# Mutating an antibody against 5-hydroxyisourate hydrolase

The target was 5-hydroxyisourate hydrolase, an enzyme of uric acid breakdown, from perching birds (Passeriformes). The site spanned several strands, nearby loops and a short stretch of helix.

Target sequence: MNGSLTTHVLNTATGLPAAGLVVRLAQLQEPGLQWRELAERHTDTDGRCRPLLAAGQAKAGTYKLRFETAEYWQRLGHTSFYPFVEVVFTIVDPVQKLHVPLLISPYSYTTYRGS

The binder was an antibody Fv, made of heavy-chain and light-chain variable domains.

Starting design: VH: EVQLVESGGGLIQPGGSLRLSCVVSGFNILFTSMSWIRQAPGKGLEWVSVIDFDGKINYADSVKGRFTISRDSSQNTLYLQMNSLRAEDTAVYYCARNHALRGAWGQGTLVTVSS VL: DIQMTQSPSPLSASVGDRVTITCQASQDIYDYLNWYQQKPGKAPKLLIHDSDMLHAGVPSRFSGSGSGTDFTFTISSLQPEDIATYYCQQYFSQSRTFGGGTKVEIK

All structures and binding outcomes described here came from computational prediction, not from measurement. Residues are numbered sequentially along each chain, not by an antibody convention. Binder residues are labelled heavy-chain or light-chain, and the others belong to the target. Each candidate was made from, and compared with, the working design: the best one up to that point.

## 1. Heavy-chain F53M

Heavy-chain F53M, in CDR-H2, was predicted to be harmful. The phenylalanine had rested against target R24 and R66, with a backbone hydrogen bond to R66. The methionine variant could not be placed reliably on the target, so its contacts were unknown. A flat aromatic ring probably suited these arginines better than a flexible chain did.

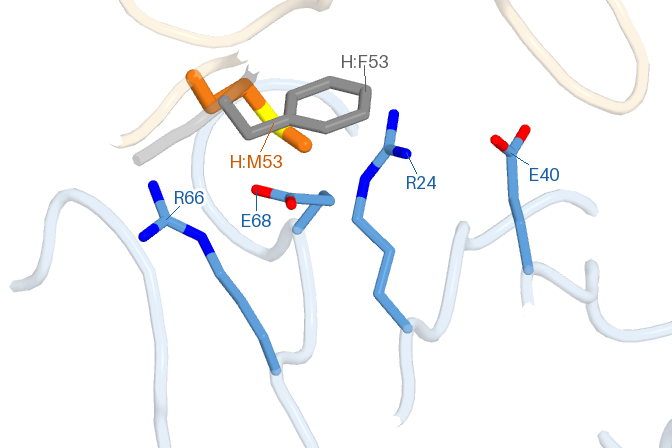
Heavy-chain F53M is shown near target R24 and R66, with the old side chain gray, the new one orange and target residues blue. In every panel, a dashed line is a polar contact in that particular model; the description keeps to bonds found in a majority of the models.

## 2. Light-chain D52I

Light-chain D52I, in CDR-L2, was inferior by the score. The aspartate had formed a salt bridge with target R50, which uncharged isoleucine could not replace. No dependable pose emerged, and the lost charge pairing was a plausible cause.

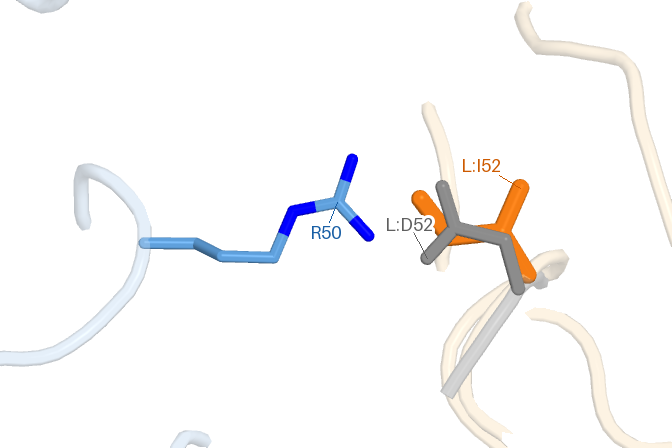
Light-chain D52I is shown with target R50.

## 3. Light-chain D31L

The CDR-L1 mutation light-chain D31L was predicted to be harmful. The aspartate had made salt bridges with target R41 and R50, whereas the variant's placement was uncertain. Leucine is similar in shape but neutral, suggesting that charge mattered between these arginines.

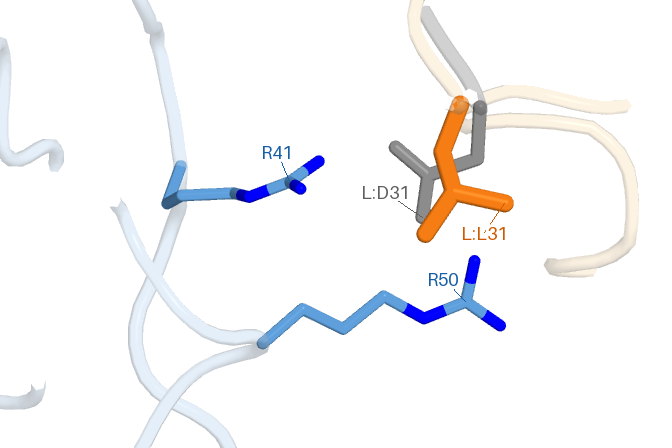
Light-chain D31L is shown with target R41 and R50, the variant laid onto the earlier pose.

## 4. Heavy-chain F31D

Heavy-chain F31D, in CDR-H1, gave a candidate that was inferior by the score. The ring had lain against target P83 and F84, and without it the prediction did not settle on a pose. A small, charged aspartate was probably a poor partner for that nonpolar patch.

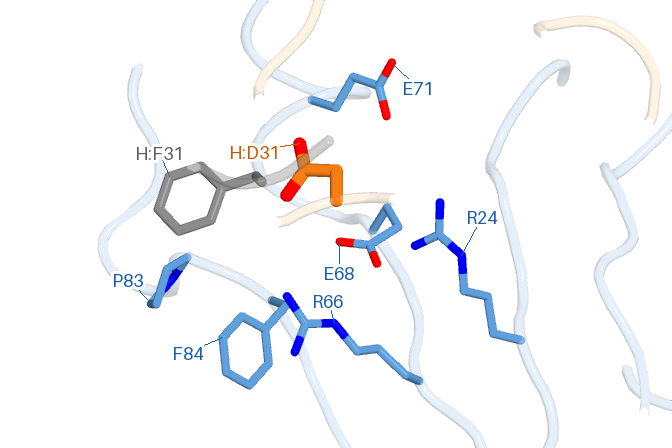
Heavy-chain F31D is shown with target residues including P83 and F84.

## 5. Heavy-chain D54R, H99K and L101N

Together, heavy-chain D54R, H99K and L101N were predicted to be harmful. Heavy-chain D54 had formed a salt bridge with target K64. In CDR-H3, heavy-chain H99 had touched target V22 and hydrogen-bonded to E71, while heavy-chain L101 had met target G20 and H42.

The variant had no trustworthy pose. Arginine may have repelled target K64, and the other mutations may have disturbed the loop's fit, but their effects could not be separated.

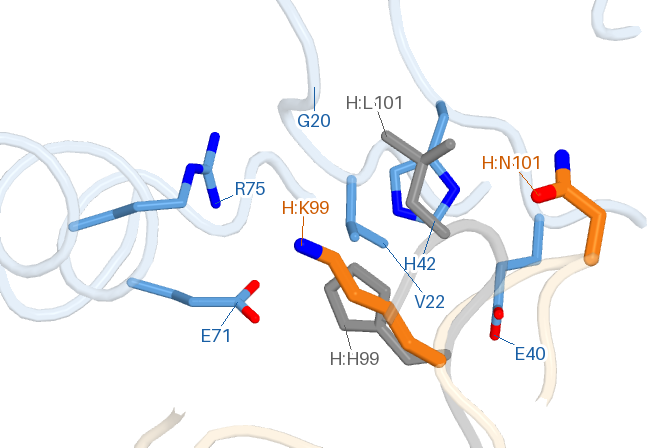
Heavy-chain H99K and L101N are shown with target residues including G20, V22, H42 and E71.

## 6. Heavy-chain F53Y with light-chain D31I and Y32F

The candidate combining heavy-chain F53Y with light-chain D31I and Y32F was inferior by the score. Heavy-chain F53 had contacted target R24 and R66, light-chain D31 had paired with target R41 and R50, and light-chain Y32 had leaned on target A39 and R41.

New contacts could not be assigned with confidence. Removing the aspartate's charge echoed candidate 3, although adding a hydroxyl to one ring and taking it from another could also have contributed.

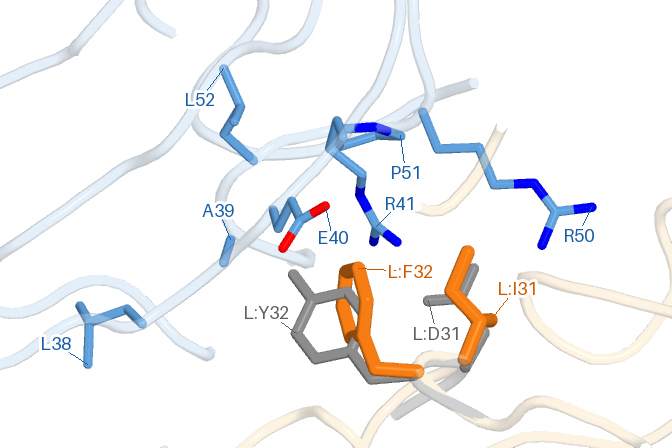
Light-chain Y32F and D31I are shown near target A39, R41 and R50, the variant laid onto the earlier pose.

## 7. Heavy-chain D54E

Heavy-chain D54E, in CDR-H2, was predicted to be helpful. Glutamate kept the aspartate's salt bridge with target K64 and added contact with W35, though it also came close to the like-charged E86. Elsewhere, heavy-chain R102 gained a salt bridge with target E71.

The extra methylene apparently let the side chain reach the tryptophan without giving up its charge partner. This candidate became the working design.

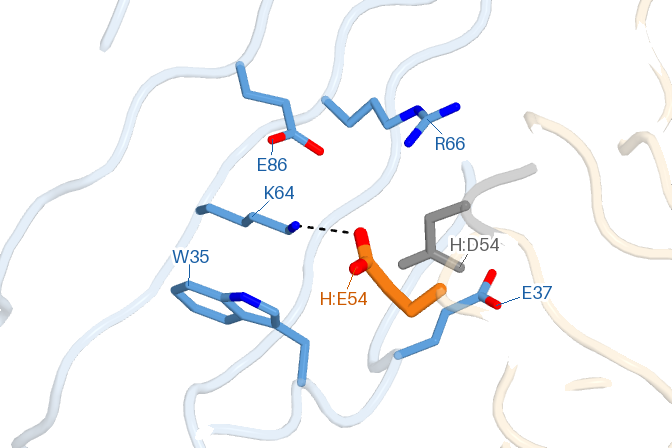
Heavy-chain D54E is shown with target residues including W35, K64 and E86.

## 8. Light-chain Q94Y

By the score, light-chain Q94Y in CDR-L3 was inferior. Glutamine had only grazed target E37, and tyrosine merely brushed R36 and E37. The larger ring found no substantial packing, but these faint contacts did not explain the decline.

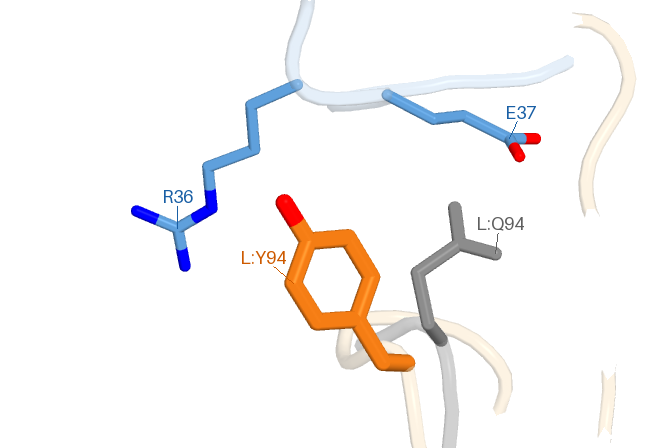
Light-chain Q94Y is shown with target R36 and E37.

## 9. Light-chain D31P

Light-chain D31P was predicted to be very harmful. It removed the carboxylate that had paired with target R41 and R50, and the resulting complex was too uncertain to interpret. Proline also restricts the backbone and lacks an amide hydrogen, so distortion of CDR-L1 may explain why the setback was larger than with leucine.

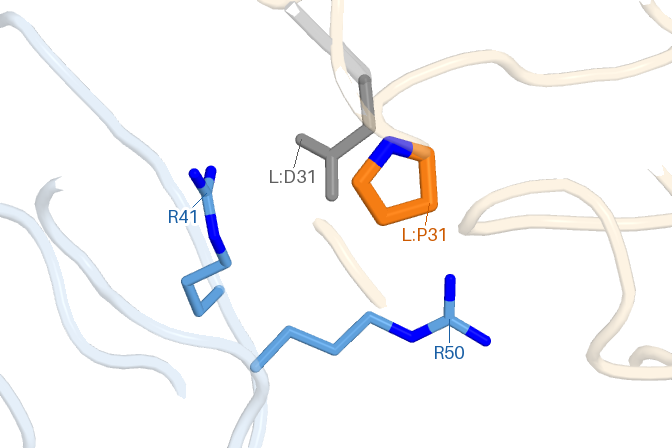
Light-chain D31P is shown with target R41 and R50.

## 10. Heavy-chain D52Y and K56N with light-chain F92W

Heavy-chain D52Y and K56N, combined with light-chain F92W, proved superior by the score. In CDR-H2, heavy-chain D52 had sat near the like-charged target E37, whereas tyrosine packed against it. Heavy-chain K56 had scarcely reached target Q29 and W35; asparagine contacted R36 and E37 and hydrogen-bonded to the E37 backbone.

In CDR-L3, light-chain F92 had only skimmed target R36, L38 and Q57. Tryptophan nestled against R41, P51, L53 and A54, with a backbone hydrogen bond to R41.

The pose also shifted. Heavy-chain F53 and E54 gained backbone hydrogen bonds to target E37, while heavy-chain F31 left target P83 and F84. Reduced repulsion and broader aromatic packing were both plausible benefits, but no mutation was tested alone. All three entered the working design.

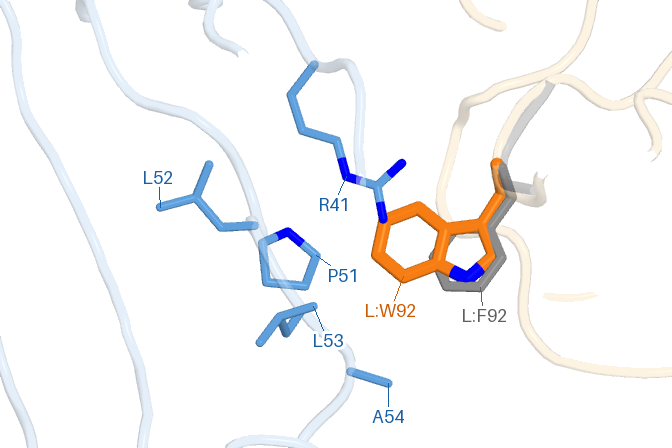
Light-chain F92W is shown near target R41, P51, L53 and A54, the old binder laid onto the new pose.

## 11. Heavy-chain Y52W and E54D with light-chain Y32F

The combination of heavy-chain Y52W and E54D with light-chain Y32F was far inferior by the score. Heavy-chain Y52 had rested on target E37, and light-chain Y32 on target R41. Heavy-chain E54 had touched target A26, W35 and E37 while pairing with K64.

No reliable arrangement was found. Shortening the glutamate reversed the helpful mutation of candidate 7, but crowding by tryptophan or loss of the tyrosine hydroxyl might also have mattered.

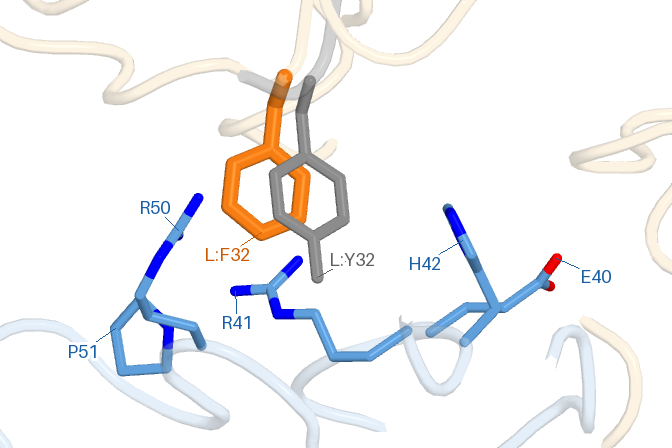
Light-chain Y32F is shown near target R41, R50 and P51, the variant laid onto the earlier pose.

## 12. Light-chain Y30E

Light-chain Y30E, in CDR-L1, was predicted to be strongly harmful. Tyrosine had packed against target P51, and the glutamate variant's position remained unresolved. Aromatic rings often sit well against proline, and a flexible acid probably could not supply the same surface.

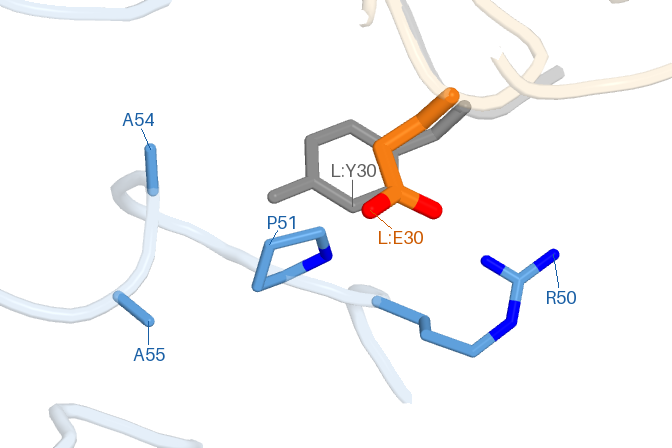
Light-chain Y30E is shown near target P51 and A54, the variant laid onto the earlier pose.

## 13. Heavy-chain F53Y with light-chain Y30E and Y32F

Heavy-chain F53Y together with light-chain Y30E and Y32F was inferior by the score. Heavy-chain Y53 still lay against target R24 and R66 but lacked the earlier backbone hydrogen bond to E37. Heavy-chain E54 also lost its contacts with target A26 and E37.

Light-chain E30 traded packing against target P51 for a salt bridge with R41 and contact with A54. Light-chain F32 kept target R41 and added A39, and light-chain D31 regained a salt bridge with target R41. The new charge pairs apparently did not make up for the losses at target E37 and P51. The contacts did not reveal why this combination fared less badly than light-chain Y30E alone.

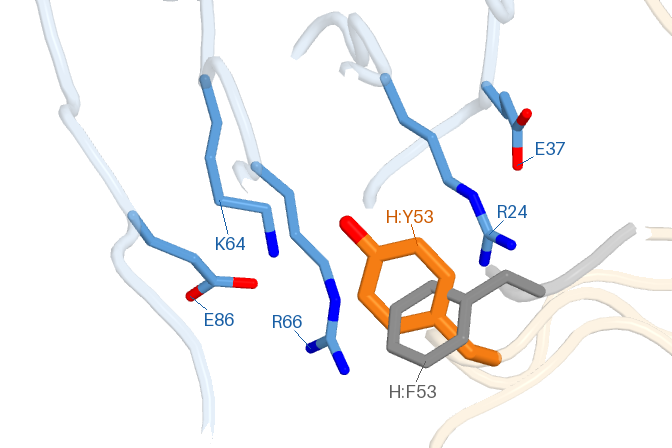
Heavy-chain F53Y is shown with target residues including R24, E37 and R66.

## 14. Heavy-chain A100H

In CDR-H3, heavy-chain A100H was predicted to be helpful. Alanine had made no consistent target contact in the working design. Histidine reached target G20 and H42 and hydrogen-bonded to the G20 backbone.

It took over this patch from heavy-chain L101, while heavy-chain H99 gained packing against target E71. A polar ring probably suited the spot because it could both cover the surface and bond to the backbone exposed at glycine. The mutation was carried forward.

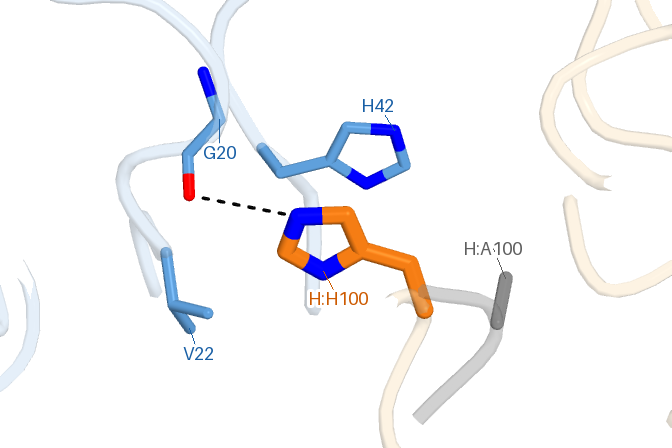
Heavy-chain A100H is shown with target G20, V22 and H42.

## 15. Light-chain D50L

Light-chain D50L, in CDR-L2, was far superior by the score. Aspartate had touched target H42 and hydrogen-bonded to it. Leucine gave up that bond but packed against both H42 and D44.

Light-chain Y30 also gained contact with target A54, and light-chain Y32 with target R50, including a hydrogen bond to its backbone. Heavy-chain N56 lost contact with target R36. Removing a negative charge near target D44 while adding nonpolar surface may have let the light chain sit more snugly. This became the working design.

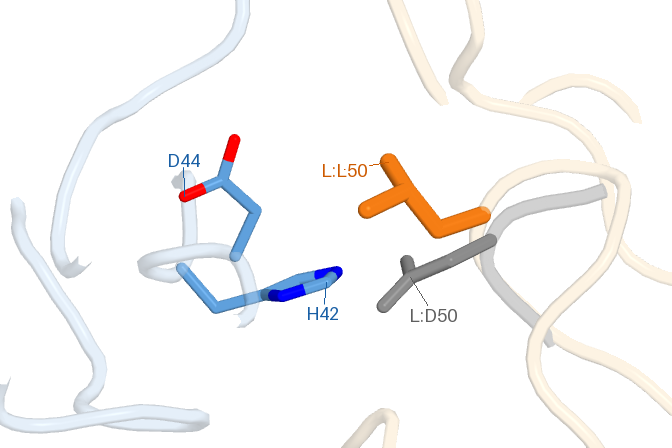
Light-chain D50L is shown with target H42 and D44.

## 16. Heavy-chain S33Y, Y52D and E54K

Heavy-chain S33Y, Y52D and E54K were jointly predicted to be very harmful. Heavy-chain S33, in CDR-H1, had hydrogen-bonded to target E40. Heavy-chain Y52 had covered target E37 and E40, and heavy-chain E54 had paired with target K64.

The variant could not be positioned with confidence. Each mutation offered a possible cause: a bulky ring replacing a small hydrogen-bonding residue, an acid beside glutamates, and a lysine facing a lysine. None was isolated.

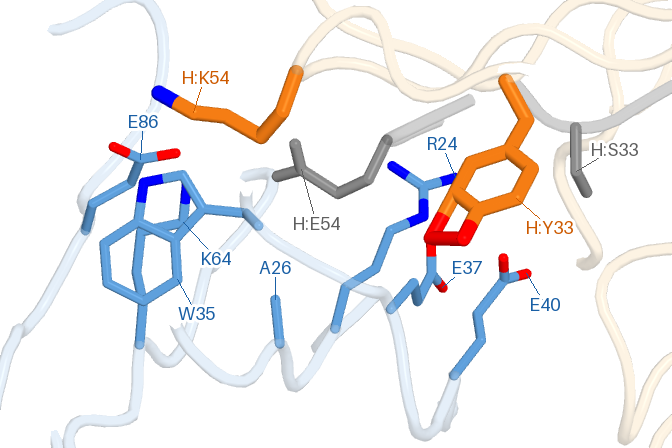
Heavy-chain E54K and S33Y are shown with target residues including E37, E40 and K64.

## 17. Light-chain L50P

Light-chain L50P was inferior by the score. Proline kept leucine's contact with target H42 but did not reach D44. Light-chain Y30 lost target A54, although heavy-chain N56 regained target R36. Being nonpolar was apparently not enough, and leucine's reach or freer backbone probably mattered too.

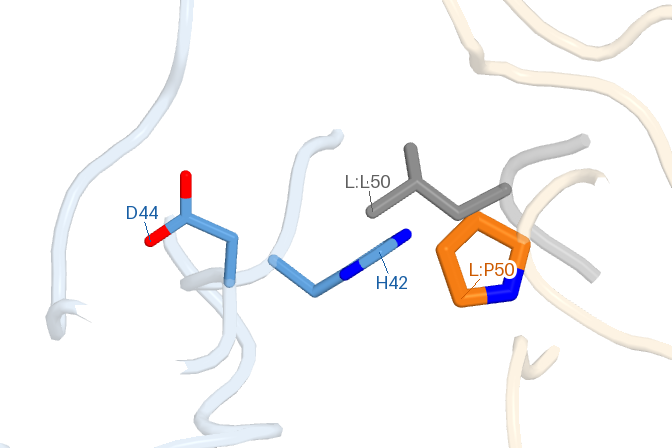
Light-chain L50P is shown with target H42 and D44.

## The resulting design

Candidate 15 was the best overall, far superior to the start by the score and with a confidently predicted interface. It carried heavy-chain D52Y, D54E, K56N and A100H, and light-chain D50L and F92W.

Final sequence: VH: EVQLVESGGGLIQPGGSLRLSCVVSGFNILFTSMSWIRQAPGKGLEWVSVIYFEGNINYADSVKGRFTISRDSSQNTLYLQMNSLRAEDTAVYYCARNHHLRGAWGQGTLVTVSS VL: DIQMTQSPSPLSASVGDRVTITCQASQDIYDYLNWYQQKPGKAPKLLIHLSDMLHAGVPSRFSGSGSGTDFTFTISSLQPEDIATYYCQQYWSQSRTFGGGTKVEIK

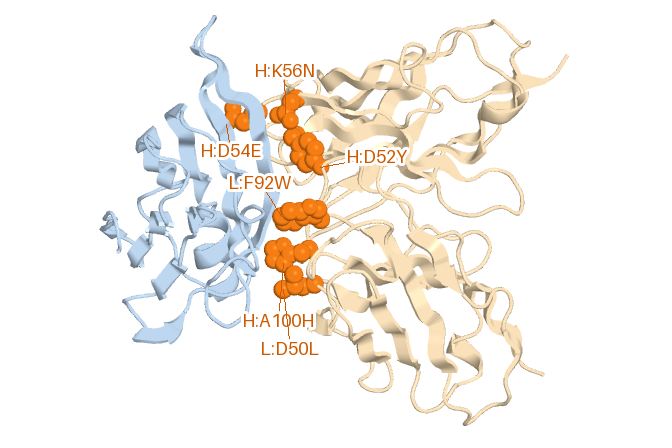
The whole final complex is shown with the target pale blue, the binder pale orange and the side chains that differ from the start as orange spheres.

## What this target wants from a binder

On the heavy chain, the predictions favored an aromatic residue against target R24 and R66 (heavy-chain F53) and a long acid reaching target W35 and K64 (heavy-chain E54). Around target E37 and E40, they favored neutral packing and hydrogen bonds, supplied by heavy-chain S33, Y52 and N56, though these were never tested singly. Polar rings served in CDR-H3, with heavy-chain H99 at target V22 and E71 and heavy-chain H100 at target G20 and H42.

On the light chain, they favored leucine at position 50, against target H42 and D44. Aromatic light-chain Y30, Y32 and W92 together covered target R41 and the loop from R50 to A54, while light-chain Y91 hydrogen-bonded to target H42.

The predictions argued against acids beside target E37 or D44, basic residues facing target K64, proline at light-chain 31 or 50, and glutamate at light-chain 30. Every combination containing light-chain Y32F or heavy-chain F53Y also fared worse, although neither was isolated. Light-chain D31 and D52 and heavy-chain F31 were sensitive to mutation in the early pose but were not among the final contacts, so their lessons may apply only to that arrangement.